User: A tyrosine sits among aspartates in a loop of RsfS, the ribosomal silencing factor from Acetobacteraceae. How does this 85-residue minibinder meet that site?

Target: MPKVAPAQLDRLVEAARRSLEEDKAEDIVVLDVTGRADYADRLIIATGLAERQLRAMAEHLEERFAESGLPLTRDRIQSSPDWVLIDAGDLVVHLFRPEARALYALERMWGPGSPAAEAPAPPPRPGGGVAGADEA

Starting binder: MSEEERKRRRRILLIKWLKEFFARAYERGEEGAIEFVIRFLELIQRKVEERREERGEYDEAIDEFLRDLQELREEFERERAARRR

Model: The binder's second helix covers that tyrosine, the target's Tyr39, and the neighbouring strands, while its first helix lies against the target's Leu106 and Met109. All structures and binding effects here are computed predictions, with no measurement behind them. Each step makes replacements in the incumbent, the best binder so far.

User: What comes of phenylalanine 40 to tyrosine with phenylalanine 65 to aspartate?

Model: Phe40 rests on the target's Tyr39, His94 and Leu106, and Phe65 on its Asp38. The pair underperforms in silico and is dropped. Tyr40 adds hydrogen bonds to target Tyr39 and Trp110, but Asp65 brings negative charge near Asp38. Repulsion or the cost of burying a hydroxyl could be responsible.

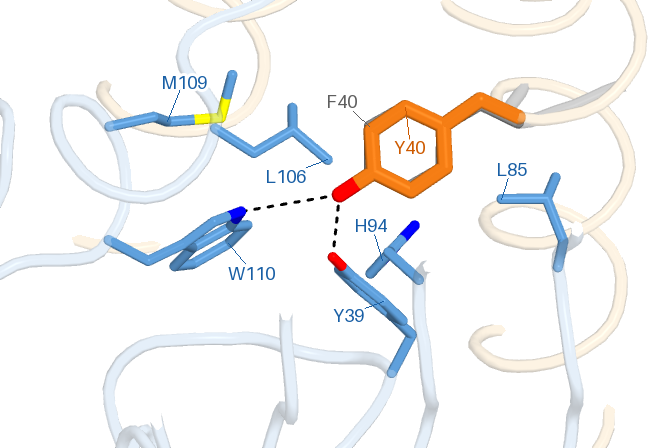
Phenylalanine 40 to tyrosine, with the old side chain gray, the new one orange, and target residues including Tyr39 and Trp110 blue. Only one of the repeated predictions is pictured each time, with dashes for its possible hydrogen bonds; a bond that most other predictions lack is treated as absent in the text.

User: And valine 48 to threonine?

Model: Val48 touches the target's Asp38. Predicted binding is unchanged, so valine stays. Threonine keeps that contact, probably because its shape is similar.

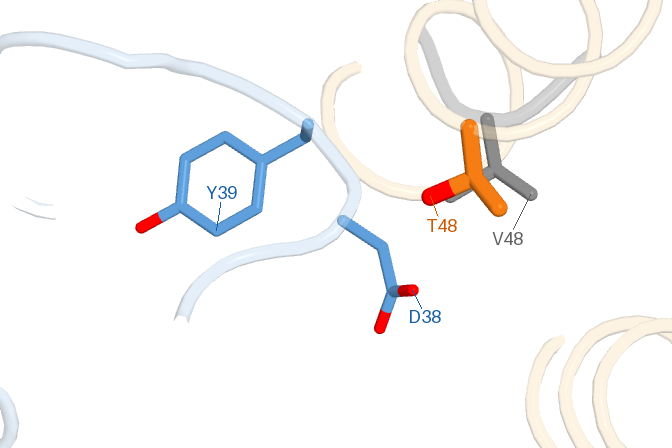
Valine 48 to threonine beside target Asp38 and Tyr39.

User: What about tryptophan 17 to phenylalanine?

Model: Trp17 lies against the target's Leu106 and Met109. This replacement is predicted to boost binding and gives a new incumbent. Phe17 keeps both partners. The smaller ring may fit this nonpolar patch more comfortably, though the contacts alone don't explain the gain.

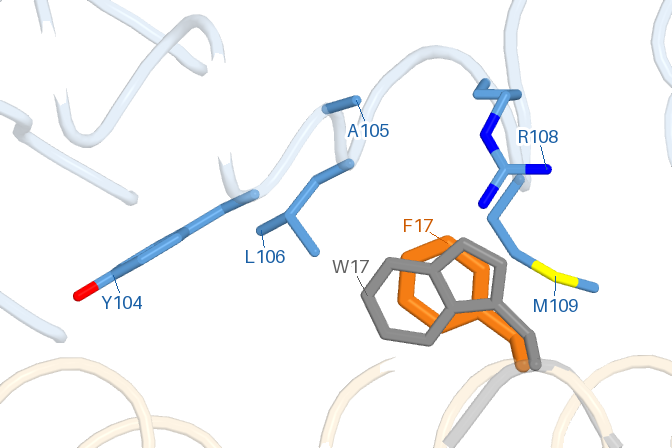
Tryptophan 17 to phenylalanine near target Leu106 and Met109.

User: Phenylalanine 21 to methionine, together with leucine 43 to arginine?

Model: Phe21 meets the target's Tyr104, and Leu43 its Leu85, Asp87 and Val92. The variant ties with the incumbent in silico and is set aside. The binder shifts, Met21 adds target Trp83, and Arg43 forms salt bridges to Asp75 and Asp87 close to positive Arg76. The new attractions may merely offset lost packing.

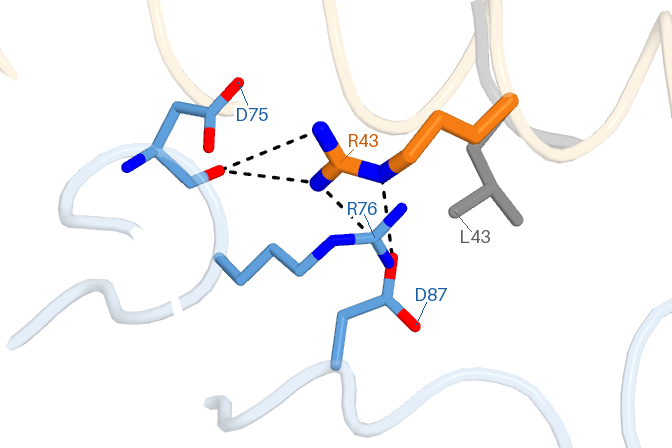
Leucine 43 to arginine near target Asp75, Arg76 and Asp87, with the old binder overlaid on the new pose.

User: How about phenylalanine 36 to leucine and arginine 39 to proline?

Model: Phe36 nestles among the target's Trp83, His94, Phe96, Tyr104 and Leu106, and Arg39 leans on Trp83. Predicted binding is reduced, and the incumbent stands. Leu36 now meets target Gln78, Ser80 and Trp83, and Pro39 meets Gln78. Proline may distort the helix, but this step cannot separate the two replacements.

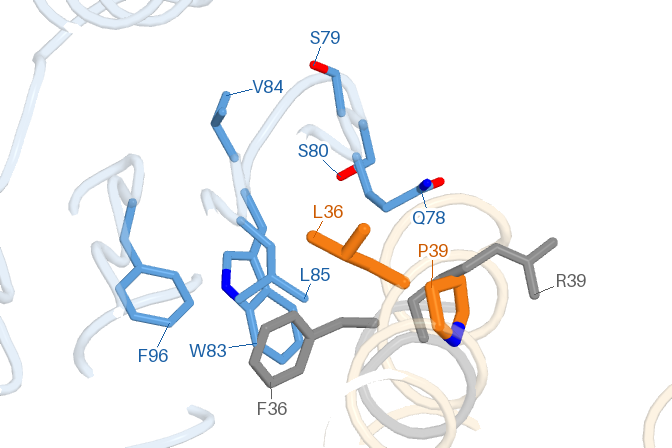
Phenylalanine 36 to leucine and arginine 39 to proline near target Gln78, Ser80 and Trp83.

User: Arginine 6 to lysine with leucine 14 to tyrosine?

Model: Arg6 has no lasting partner, while Leu14 touches the target's Met109. This combination is predicted to diminish binding and is discarded. Tyr14 reaches target Met109, Trp110 and Ala116, yet the binder's Phe17 leaves target Leu106. The bulkier ring perhaps displaces its neighbours.

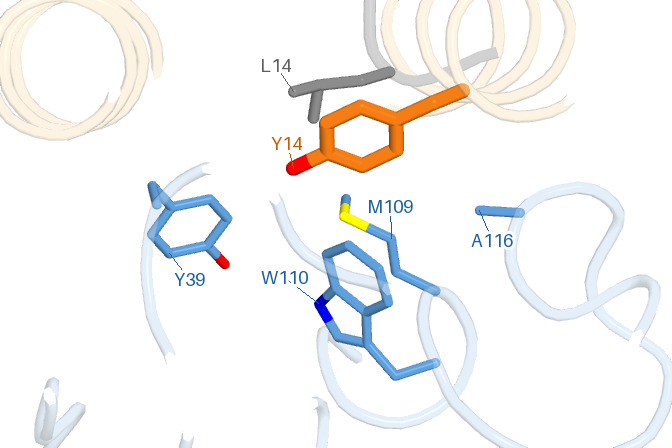
Leucine 14 to tyrosine near target Met109, Trp110 and Ala116.

User: What happens with phenylalanine 40 to asparagine and leucine 43 to isoleucine?

Model: Phe40 covers the target's Tyr39 and His94, and Leu43 its Leu85, Asp87 and Val92. Predicted binding is sharply reduced, so neither is kept. Asn40 only grazes target Leu85 and His94, while Ile43 sits on Gln78 and Leu85. A small polar residue probably leaves the ring's space unfilled, although isoleucine may contribute.

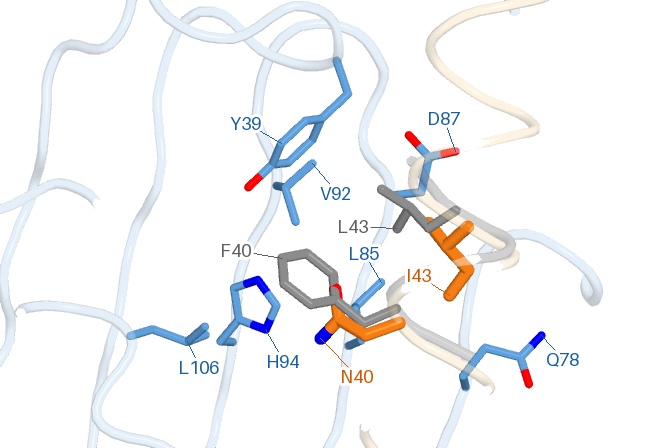
Phenylalanine 40 to asparagine and leucine 43 to isoleucine near target Tyr39, Leu85 and His94.

User: Arginine 28 to tyrosine plus arginine 46 to glutamate?

Model: Arg28 brushes the target's Leu103, and Arg46 pairs with its Asp75 and Asp87 beside Arg76. Predicted binding holds level, and both arginines stay. Tyr28 settles onto Leu103, while Glu46 has no stable partner. Either those salt bridges matter little or the new packing compensates.

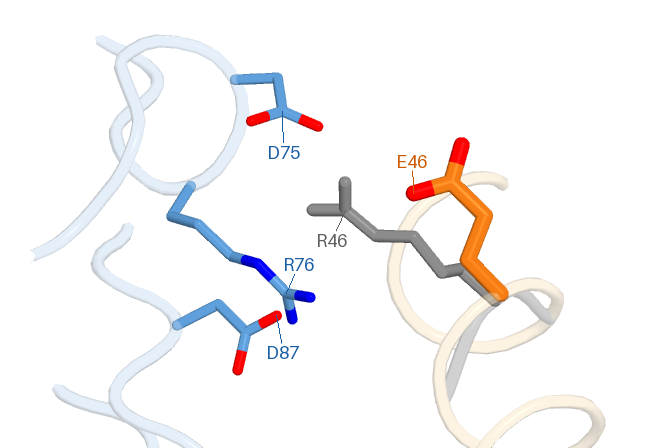
Arginine 46 to glutamate near target Asp75, Arg76 and Asp87.

User: What does valine 48 to threonine do in this incumbent?

Model: Val48 still adjoins the target's Asp38. Again predicted binding is unchanged, and valine remains. Thr48 makes the same contact, suggesting its hydroxyl adds little.

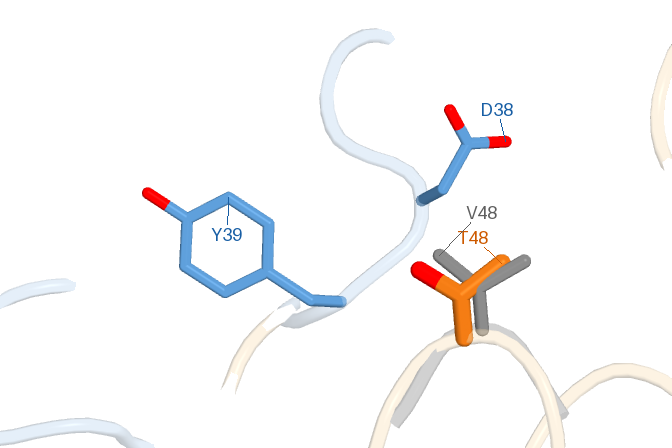
Valine 48 to threonine with target Asp38 and Tyr39.

User: And arginine 55 to asparagine?

Model: Arg55 only skims the target's Asp41. The variant matches the incumbent in silico without displacing it. Asn55 makes no persistent contact, so this position seems peripheral.

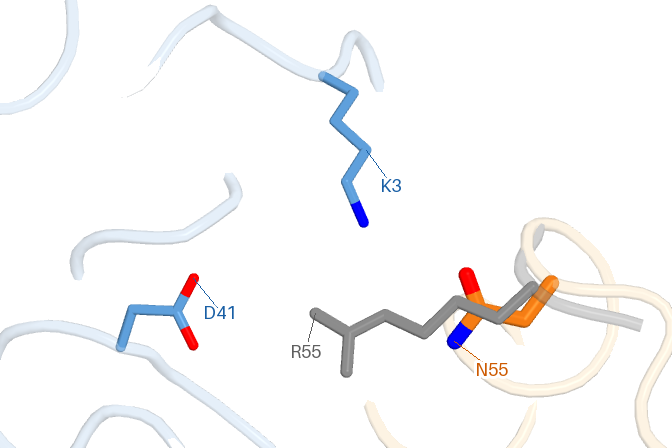
Arginine 55 to asparagine near target Lys3 and Asp41.

User: Leucine 13 to aspartate?

Model: Leu13 rests on the target's Pro115. Predicted binding is about the same, and leucine is retained. Asp13 gives up that contact, which apparently contributes little.

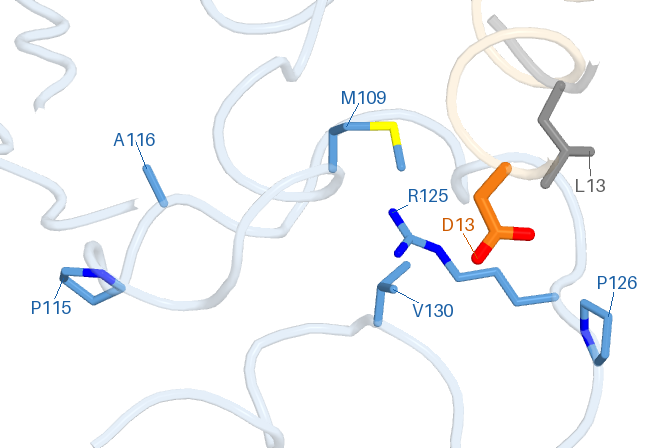
Leucine 13 to aspartate near target Pro115 and Ala116.

User: What about phenylalanine 21 to leucine with lysine 47 to alanine?

Model: Phe21 touches the target's Tyr104. Lys47 lies on its Tyr39, pairs with Asp87 and hydrogen-bonds to the Gly89 backbone, but sits near positive Arg76. The pair outperforms the incumbent in silico and is carried forward. Leu21 keeps Tyr104, Ala47 keeps Tyr39, and the binder's Leu14 and Glu20 gain target Tyr39 and Arg108, respectively. Less repulsion or an easier fit could explain it, though neither replacement can be credited alone.

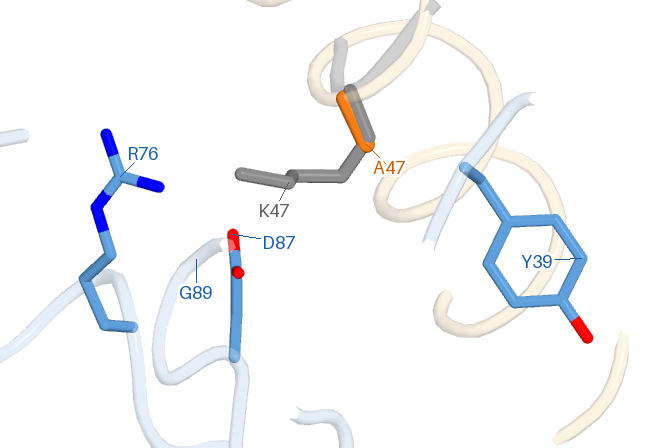
Lysine 47 to alanine near target Tyr39, Arg76 and Asp87.

User: Arginine 6 to glutamine and leucine 21 to lysine?

Model: Arg6 still lacks a regular partner, and Leu21 sits against the target's Tyr104. The variant underperforms badly in silico and is rejected. Gln6 stays free and Lys21 still reaches Tyr104, but the salt bridge from binder Glu20 to target Arg108 disappears. Positive charge probably suits this largely nonpolar spot poorly.

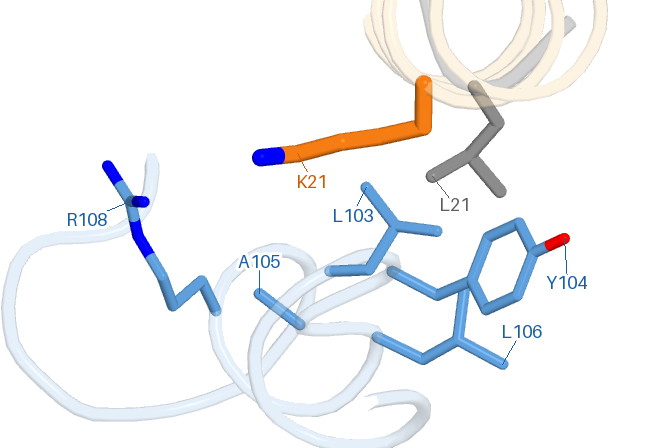
Leucine 21 to lysine near target Tyr104 and Arg108.

User: How do phenylalanine 36 to glycine and glutamate 54 to leucine fare?

Model: Phe36 contacts the target's Trp83, His94, Phe96 and Tyr104, while Glu54 hardly reaches its Lys3. Predicted binding is unchanged, leaving the incumbent in place. Gly36 just brushes target Trp83 and Leu85, Leu54 grazes Met1, and binder Val37 picks up target Tyr104. Neighbours may compensate for the ring, which makes proline the likelier cause of the earlier loss involving position 36.

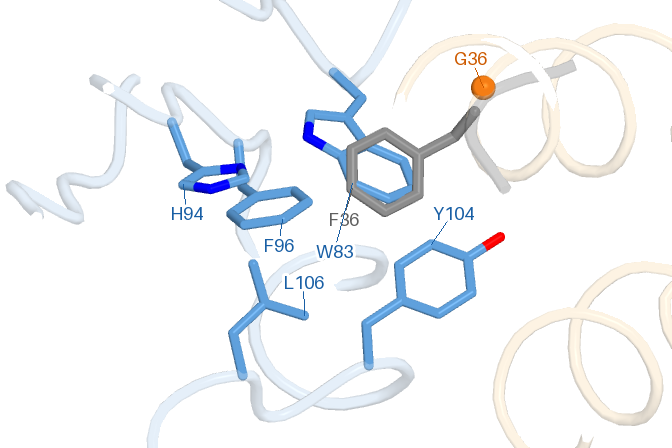
Phenylalanine 36 to glycine among target Trp83, His94, Phe96 and Tyr104.

User: Leucine 21 to arginine?

Model: Leu21's partner remains the target's Tyr104. This replacement is predicted to diminish binding, so leucine stays. Arg21 keeps Tyr104 but approaches target Arg108, which again loses binder Glu20. As a lone replacement, it supports the inference that positive charge is unwelcome here.

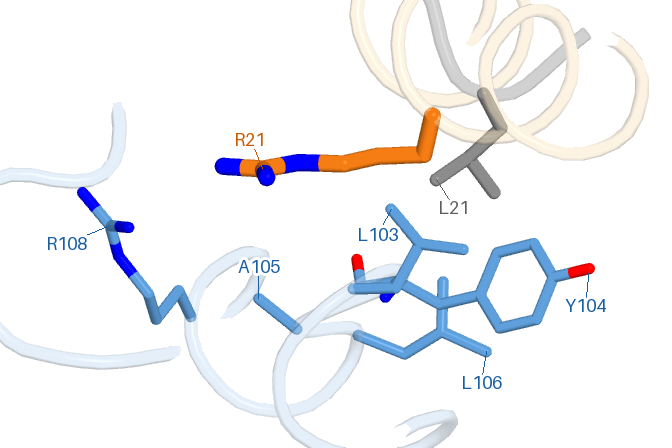
Leucine 21 to arginine near target Tyr104 and Arg108.

User: Arginine 39 to alanine with glutamate 53 to lysine?

Model: Arg39 lies along the target's Gln78 and Trp83, and Glu53 has no consistent contact. The pair makes no clear difference to predicted binding and is not adopted. Ala39 still touches Trp83 and Lys53 remains free, so the long arginine appears dispensable.

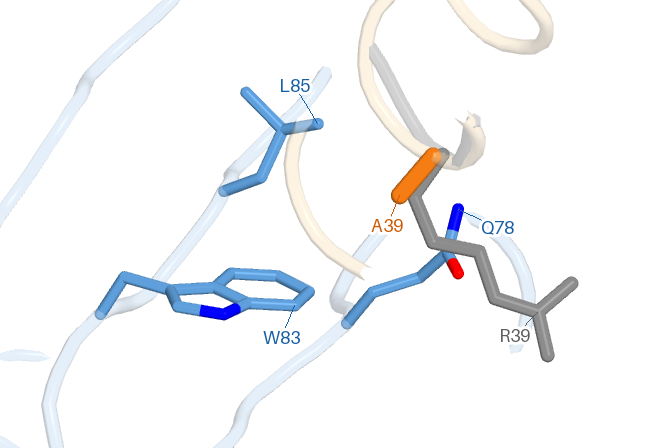
Arginine 39 to alanine near target Gln78 and Trp83.

User: Which design comes out best?

Model: The one carrying tryptophan 17 to phenylalanine, phenylalanine 21 to leucine and lysine 47 to alanine. Its predicted binding is greatly improved over the start, and its interface is modelled with confidence.

Final binder: MSEEERKRRRRILLIKFLKELFARAYERGEEGAIEFVIRFLELIQRAVEERREERGEYDEAIDEFLRDLQELREEFERERAARRR

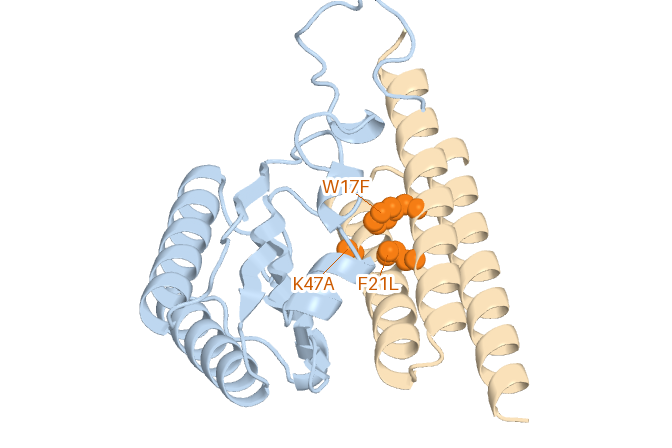
The final complex, with the target pale blue, the binder pale orange and side chains that differ from the start as orange spheres.

User: What does this target want from a binder?

Model: The predictions favor a nonpolar core of well-fitted side chains. On the second helix, that means Phe40 against the target's Tyr39, Leu85 and His94, with Leu43 alongside and a small Ala47 on Tyr39. On the first, it means Leu14 and Phe17 on target Met109, and an uncharged Leu21 on Tyr104. Larger rings at 14 and 17 appear less suitable.

Around this core, the binder's Arg11, Arg51 and Glu20 form modelled salt bridges, although no step tests them directly. Positions 13, 48 and 55 tolerate the replacements tried, and, in paired steps, even Phe36 and Arg46 can go without a predicted loss.

The predictions argue against positive charge at binder position 21. Less certainly, because the evidence comes from pairs, they disfavor a small polar residue at 40, proline at 39, and an acid at 65 facing the target's Asp38.